What a binder needs at the G35–D36 edge and W32 groove of a primase/polymerase domain

Target, the N-terminal domain of a Streptomyces bifunctional DNA primase/polymerase: MPPGSIEVRTVAAGGWWDAVRAPLDLGVQALWHLGDDSGAVIRDGFGGRLYWMVPPGSAAGWDMPLVRVLGRGSHVVVPPVHRVMGPGLCWQIPPTREREWTDPSRLRAALRTALLSEASRTA
Starting binder, a nanobody: EVQLVESGGGLVQAGESLRLSCAASGSISLYWLLGWYRQPPGKQREGVAAIFNNGITVYAESVKGRFAISKANAKNTVYLQMNSLRPEDTAVYYCKVRSAHGSYWGQGTQVTVSS

Co-folded model of the target and the binder:
Amino acid sequence: MPPGSIEVRTVAAGGWWDAVRAPLDLGVQALWHLGDDSGAVIRDGFGGRLYWMVPPGSAAGWDMPLVRVLGRGSHVVVPPVHRVMGPGLCWQIPPTREREWTDPSRLRAALRTALLSEASRTA
Amino acid sequence: EVQLVESGGGLVQAGESLRLSCAASGSISLYWLLGWYRQPPGKQREGVAAIFNNGITVYAESVKGRFAISKANAKNTVYLQMNSLRPEDTAVYYCKVRSAHGSYWGQGTQVTVSS
């Protein structure tokens, strides 16, 4: 993870990390299933999305509804390092030296469980 | 740093109800997750229910329709109403809150449901 900035920046995915994007409602359910095992998460409050940081290439081939993997060729807008509040772009969970990435297997499982729960709730 | 104290646990018969409370030493409005977890005897801690700051609530499948989570911001308290209790609900119940800066856990309260 590149060092944090005091300004919003656009960062190319595929270098330091890839991003996994989910709608906010689905994403908070995945956070529930991850418990304390989540690494860094960006919240786009106006766009209604959460973005997880994962190791580059580690989510390749994921095929889940509503979930988008952003790797090489994609860009992600990253909030300033200290912005953890607000209606717009902020860190839901900021990166730390000990945990920047979320484990891809745990994230995938959490998102699948959230998708199954969402289908039952809407039925 | 917030402190959380659970109360309301005890011994009850199957089919009865209990209401757990989690009193926080500071404002609960600072946390994007307020939740209840439990640890059954000899098993790992598992999620029971949570409220997120966007108003979404989640429940474990095993408690849906029987348990209800709520909160009172003015009292800095999170509640878990547990109806139609079953022996398998026997566990130590823990309160948890989470912000961008980390998670904070209570000490737990024992719930025992006899048949």

Residues are numbered in order along each chain as shown. Every structure and every outcome discussed here comes from computation, not from the bench, and whether any of these designs really binds is unknown.

Look first at the site. On the target, a helix offers L24, D25, V28, Q29, L31 and W32, and beside it lie the strand residues R43, W91, Q92 and I93. Loops supply G35, D36, V84, M85 and P94. So there is a greasy middle, acids at D25 and D36, and a base at R43. Both chains have a W32, so watch whose is meant.

In the starting model, the binder's W32 rests on the target's L31, Q92 and I93 and hydrogen-bonds to the backbone of Q92. The binder's A50, F52, I56 and V58 cover the helix around the target's V28 and W32. The binder's K96, R98 and S103 all reach the target's D36, while A100 sits against V84 and P94.

Begin with two substitutions together: V to E at position 58 and R to M at position 98. In the binder, V58 touches the target's Q29 and W32, while R98 hydrogen-bonds to the backbone of G35 and forms a salt bridge with D36. Who can tell me whether this variant is predicted to lose or gain affinity relative to the best design so far, which is the start?

Result: It is predicted to lose affinity, and the start stays. The binder also settles differently on the target. E58 now meets W32 and H33 and hydrogen-bonds to S117, and M98 lies on V28, L31 and Q92. A likely reason is that uncharged methionine replaces neither of arginine's polar links, though the pair cannot be separated.

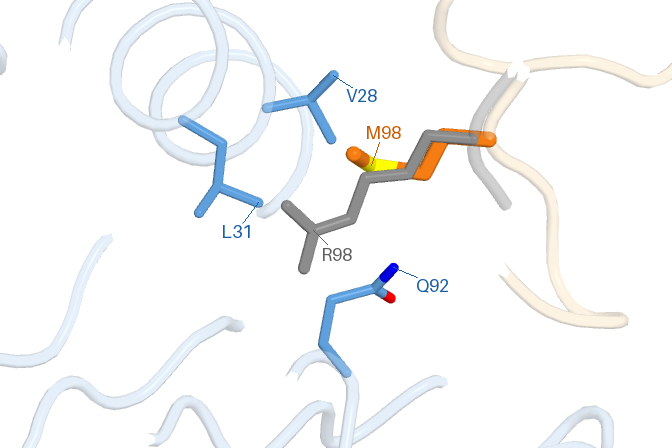
R to M at position 98, with the old side chain gray, the new one orange and the target's V28, L31 and Q92 blue; the old binder is laid onto the new pose. Only one of the repeated predictions is pictured each time, with dashes for its possible hydrogen bonds; the discussion ignores those that don't recur across predictions.

Now a small change: I to V at position 56. The binder's I56 touches the target's D25 and V28. In terms of predicted binding, is this variant an improvement or a regression over the best design so far, still the start?

Result: Neither; it is predicted to perform about on par, and it is not carried forward. V56 keeps the contacts with D25 and V28. Presumably the two side chains are similar enough, both greasy and branched, to do the same job.

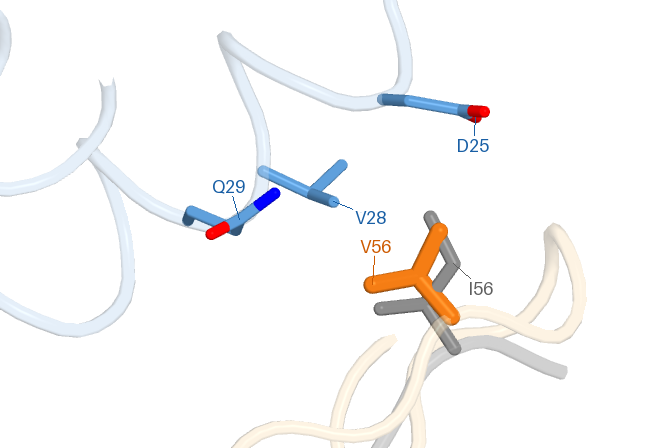
I to V at position 56, beside the target's D25, V28 and Q29.

Take the same I to V at position 56, again from the start, and add H to Y at position 101. I56 touches D25 and V28 as before, and the binder's H101 only grazes the target's V84. Will the pair let the binder engage the target more strongly, as the model sees it?

Result: Yes, more strongly, by prediction, and this variant becomes the best design so far. Y101 now lies against V84 and P94, V56 holds its old contacts, and the binder's N54 gains a hydrogen bond to D25. Since the change at 56 alone makes little difference, the gain seems to come with Y101, plausibly because its larger aromatic ring covers more of the greasy loop.

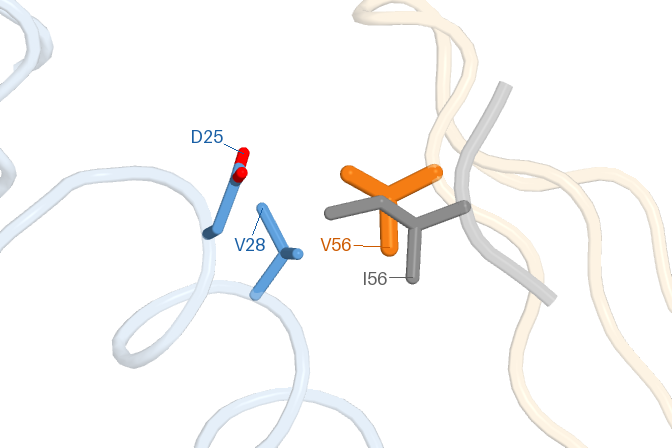
I to V at position 56, beside the target's D25 and V28.

From this design, try S to R at position 29 with Y to N at position 101. The binder's S29 has no lasting contact with the target, and Y101 covers V84 and P94. Can anyone tell me whether the variant is expected to lose or gain affinity against the best design so far?

Result: It is expected to lose affinity, and by a large margin, so the best design stays. The model no longer settles on one way of binding, so no new contacts can be read. Small, polar asparagine is a poor stand-in for an aromatic ring on V84 and P94, which may contribute, but R29 arrives at the same time.

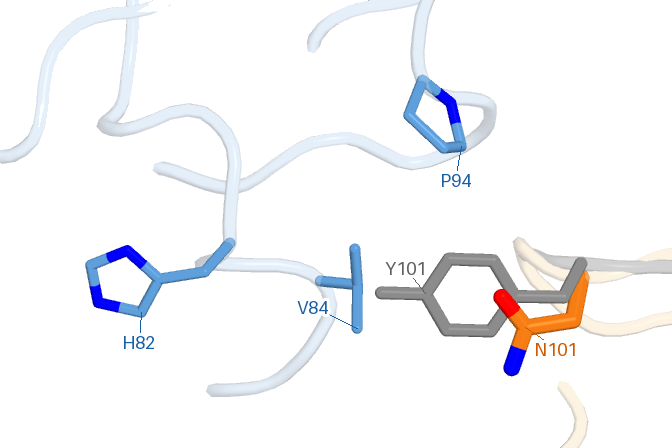
Y to N at position 101, near the target's H82, V84 and P94.

Next, S to T at position 103. The binder's S103 hydrogen-bonds to the target's D36. In terms of modelled binding, is this an improvement or a regression over the best design so far?

Result: A regression, according to the model, and the substitution is dropped. T103 only brushes D36, and the hydrogen bond is gone. Both residues carry a hydroxyl, so the extra methyl group on threonine may be what gets in the way.

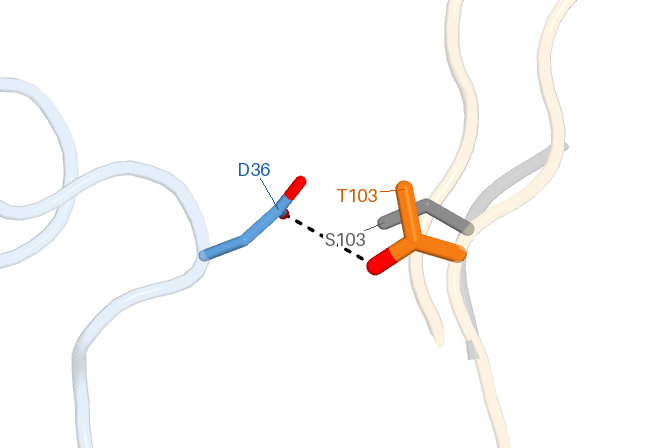
S to T at position 103, facing the target's D36.

Consider W to P at position 32 together with A to W at position 100. The binder's W32 rests on the target's L31, Q92 and I93 and hydrogen-bonds to the backbone of Q92; A100 sits against V84 and P94. Will this pair let the binder engage the target more strongly than the best design so far?

Result: No, far less strongly, by prediction, and the earlier design is kept. The model finds no dependable placement for the binder. Proline has neither the broad aromatic surface nor the side-chain hydrogen bond of tryptophan, which is a likely part of the loss. The bulk added at 100 may be another part, and nothing here separates them.

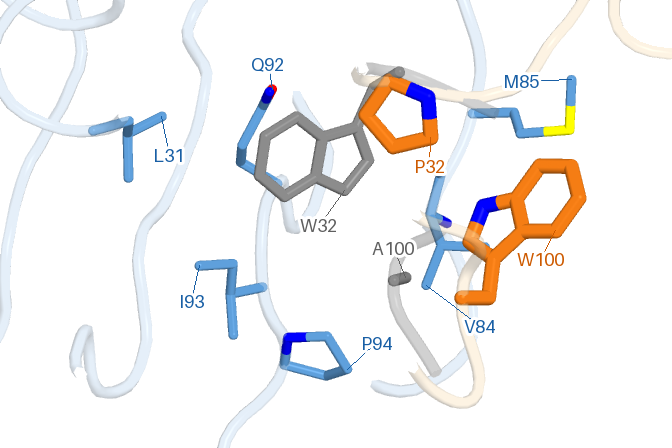
W to P at position 32 and A to W at position 100, near the target's L31, V84, M85, Q92, I93 and P94, with the variant laid onto the earlier design's pose.

Suppose V goes back to I at position 56, and Y becomes G at position 101. The binder's V56 touches the target's D25 and V28, and Y101 covers V84 and P94. Does the model expect this variant to lose or gain affinity relative to the best design so far?

Result: It expects a loss, so the best design is unchanged. I56 keeps the contacts with D25 and V28, but G101 holds nothing on the target, and the hydrogen bond from N54 to D25 disappears. Glycine has no side chain with which to cover the loop, which may be part of the reason.

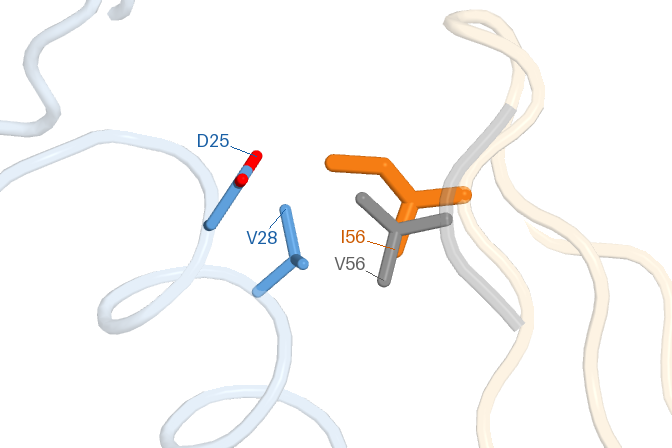
V to I at position 56, beside the target's D25 and V28.

Now the charges: V to E at position 56 and K to T at position 96. V56 touches the target's D25 and V28, and the binder's K96 forms a salt bridge with D36. In predicted binding, is this an improvement or a regression over the best design so far?

Result: A large regression, by prediction, and neither substitution is kept. The modelled complex is too uncertain to assign new contacts. Glutamate would bring a negative charge towards the acidic D25, a likely source of trouble, but the loss of K96's positive charge is mixed in with it.

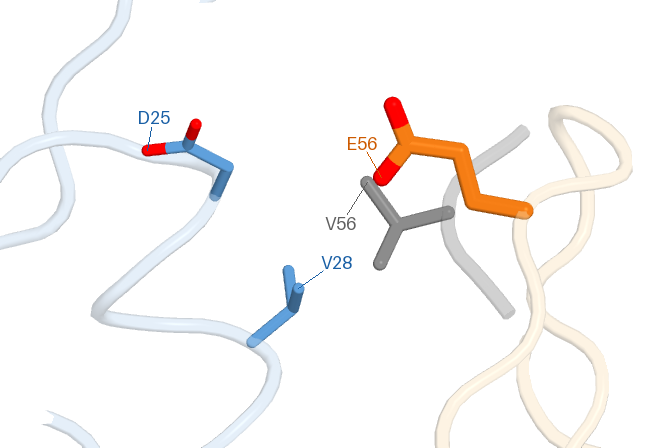
V to E at position 56, near the target's D25 and V28.

Try A to I at position 50 with Y to V at position 101. The binder's A50 touches the target's W32, and Y101 covers V84 and P94. Will the binder be predicted to hold the target more strongly than the best design so far does?

Result: No, much less strongly, as modelled, and the best design stands. Again the model commits to no single arrangement. Isoleucine is much bulkier than alanine where the binder meets the target's W32, so crowding is possible, but the change at 101 could equally share the blame.

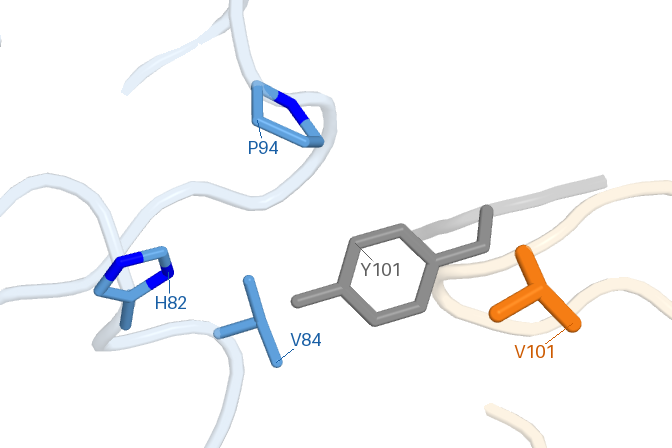
Y to V at position 101, near the target's H82, V84 and P94, with the variant laid onto the earlier design's pose.

Here is a single substitution: L to E at position 33. The binder's L33 has no lasting contact with the target. Would you say this variant is predicted to lose or gain affinity relative to the best design so far?

Result: It is predicted to gain affinity, and it becomes the best design so far. Yet E33 makes only slight contact with the target's W32, and the salt bridges from the binder's K96 and R98 to D36 are both lost. The contacts do not explain the gain.

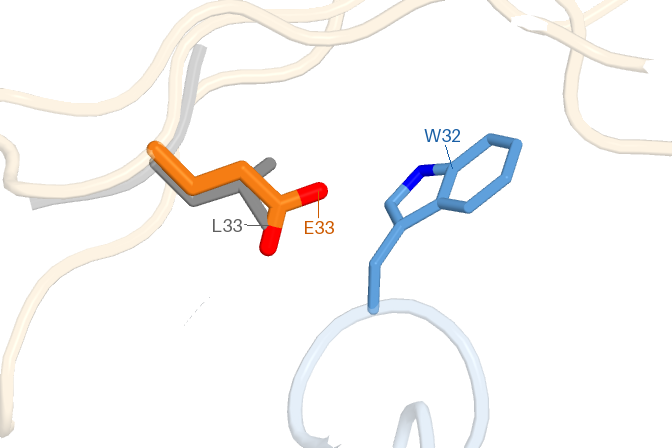
L to E at position 33, near the target's W32.

What if E goes back to L at position 33 while F becomes Y at position 52? The binder's E33 lightly meets the target's W32, and F52 covers V28 and W32. In terms of expected binding, is this an improvement or a regression over the best design so far?

Result: A regression, and a large one, in the model's view; the best design is retained. The binder has no reliable modelled position. Undoing the change at 33 fits with a loss, but tyrosine also adds a polar hydroxyl at a greasy contact, and the pair leaves their shares unknown.

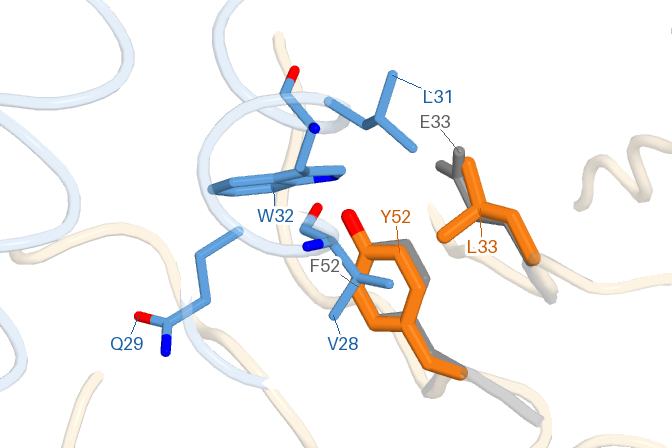
F to Y at position 52 and E to L at position 33, near the target's V28, Q29, L31 and W32, with the variant laid onto the earlier design's pose.

Look next at Y to M at position 59 with R to S at position 98. The binder's Y59 just reaches the target's W32, and R98 hydrogen-bonds to the backbone of G35. Will these changes let the binder engage the target more strongly, by prediction?

Result: No, far less strongly, by prediction, and the best design does not change. M59 still has its slight contact with W32, but S98 has no lasting contact at all. Serine is much shorter than arginine, so the lost link to G35 is a reasonable suspect, though not an isolated one.

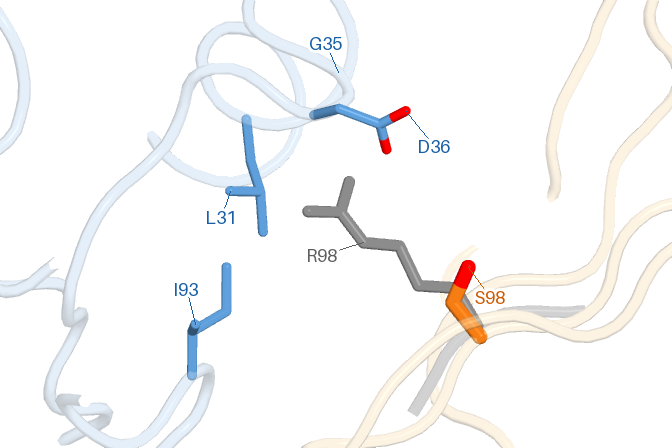
R to S at position 98, near the target's L31, G35, D36 and I93.

Now F to L at position 52, alone. The binder's F52 covers the target's V28 and W32. Can you tell me whether this variant is modelled as losing or gaining affinity relative to the best design so far?

Result: Neither loss nor gain to speak of, in the model, and the substitution is not carried forward. L52 keeps V28 but not W32. Its neighbour N53 picks up V28 and a hydrogen bond to Q92, while N54 gives up L24 and its hydrogen bond to D25. These exchanges may roughly cancel.

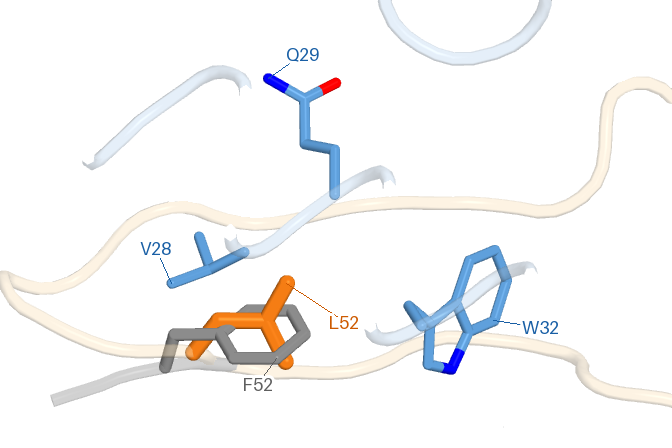
F to L at position 52, near the target's V28, Q29 and W32.

Swap one positive side chain for another, R to K at position 98, along with V to I at position 56. R98 hydrogen-bonds to the backbone of the target's G35, and V56 touches D25 and V28. In predicted binding, is this variant an improvement or a regression over the best design so far?

Result: A regression, as predicted, so the best design stays. K98 keeps the hydrogen bond to G35 and even adds a salt bridge with D36, and I56 keeps its contacts. Elsewhere, F52 comes off the target's W32, N54 loses its hydrogen bond to D25, and the binder's K64 comes near the like-charged R121. Those side losses may outweigh the new salt bridge.

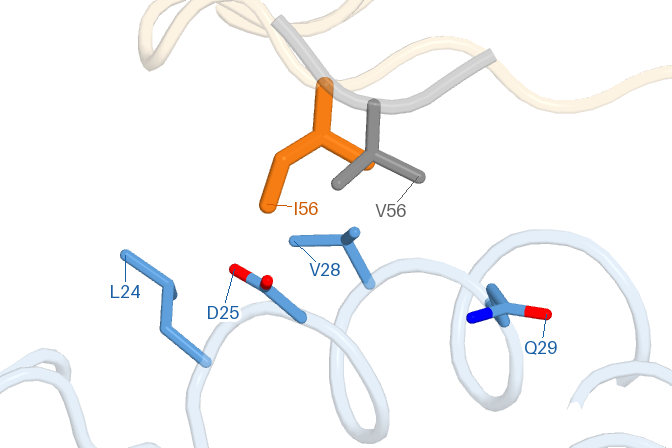
V to I at position 56, near the target's L24, D25, V28 and Q29.

Consider V to H at position 56 with A to T at position 100. V56 touches the target's D25 and V28, and A100 sits against V84 and P94. Will the binder engage the target more strongly than the best design so far, on the model's reckoning?

Result: No, far less strongly, on that reckoning, and both substitutions are set aside. H56 keeps its neighbours and adds a hydrogen bond to D25, and T100 still meets V84 and P94; only the contact of the binder's L30 with M85 goes. The contacts hardly account for so large a drop, though both new side chains are more polar at greasy spots.

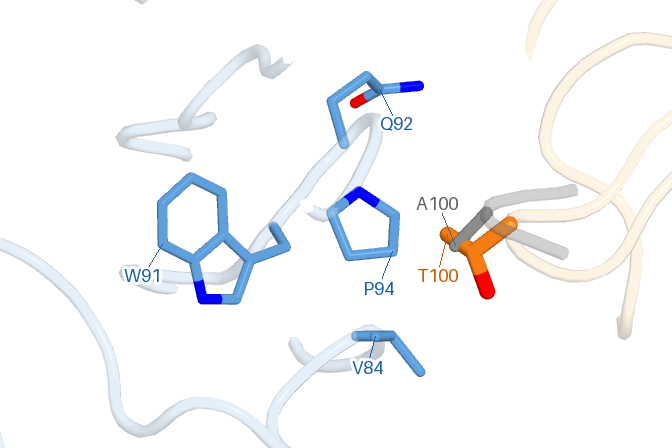
A to T at position 100, near the target's V84, W91, Q92 and P94.

Return to position 101 with Y to R alone. In the best design so far, the binder's Y101 touches the target's V84. Is this variant predicted to lose or gain affinity?

Result: Neither; the prediction is about level, and Y101 remains. R101 has no lasting contact with the target, so the contact with V84 seems to count for little in this design.

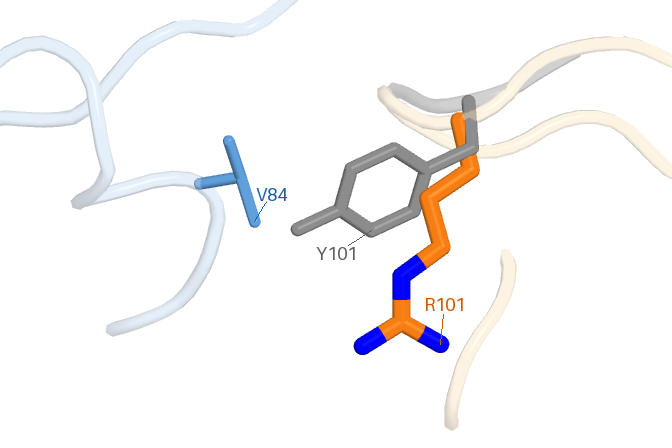
Y to R at position 101, near the target's V84.

Finally, take N to D at position 53 with T to I at position 57. The binder's N53 just reaches the target's R43, and T57 has no lasting contact. In terms of predicted binding, is this an improvement or a regression over the best design so far?

Result: An improvement, by prediction, and the variant is the new best design. D53 forms a salt bridge with R43, while I57 still touches nothing steadily and A100 lets go of P94. Opposite charges at 53 and R43 offer a likely reason, but the part played by I57 is untested.

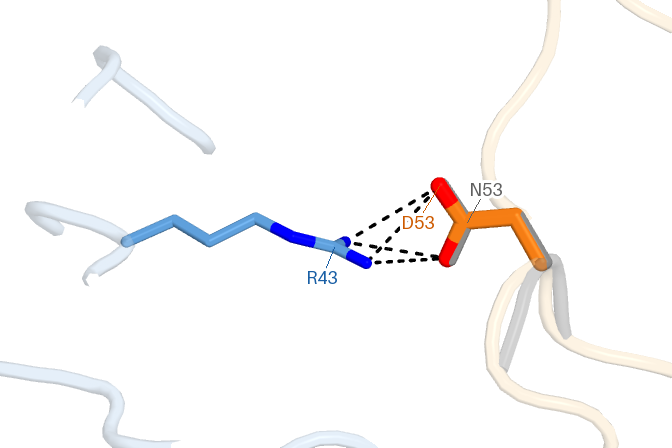
N to D at position 53, facing the target's R43.

This last variant is the overall best, predicted to be far better than the start, and it differs from it by I56V, H101Y, L33E, N53D and T57I.

Final binder: EVQLVESGGGLVQAGESLRLSCAASGSISLYWELGWYRQPPGKQREGVAAIFDNGVIVYAESVKGRFAISKANAKNTVYLQMNSLRPEDTAVYYCKVRSAYGSYWGQGTQVTVSS

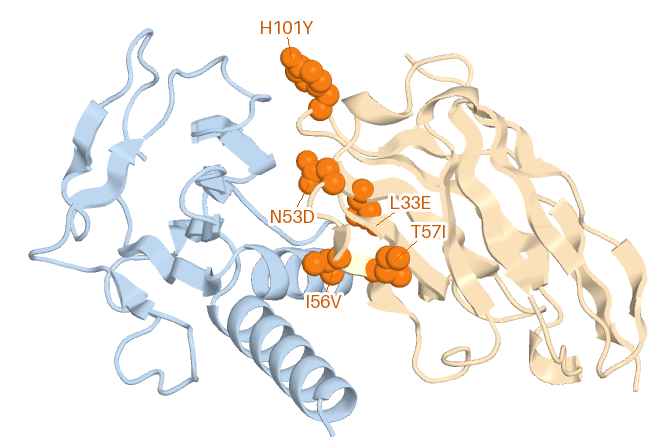
The whole final complex, with the target pale blue, the binder pale orange and the side chains that differ from the start shown as orange spheres.

So what does this target want from a binder? The predictions favor a greasy, well-fitted centre. The binder's W32 lies on L31, Q92 and I93, and the one variant that removes it fails badly, though alongside another change. Near V28 and the target's W32, they favor a small alanine at 50, a greasy side chain at 52, where F and L come out level, and valine at 58. At 56, V and I are equivalent when tested alone, while the variants carrying E or H there fall far behind, each with a second substitution.

At the edges, charge and hydrogen bonding matter, but selectively. Aspartate at 53 suits R43, and glutamate at 33 helps for reasons the contacts do not show. Keep arginine at 98 for its link to G35: M, S and K all come out worse there, always in pairs. Keep serine at 103, where even threonine costs something. Salt bridges to D36 look less essential, since the gain at 33 comes despite losing two.

At 101, tyrosine helps early, yet arginine later matches it, so the preference is loose. At 100, keep the small alanine; W and T appear only in poor pairs. Above all, the predictions advise against placing a negative charge beside D25, adding bulk or polarity to the greasy centre, and judging a substitution by its new contacts alone.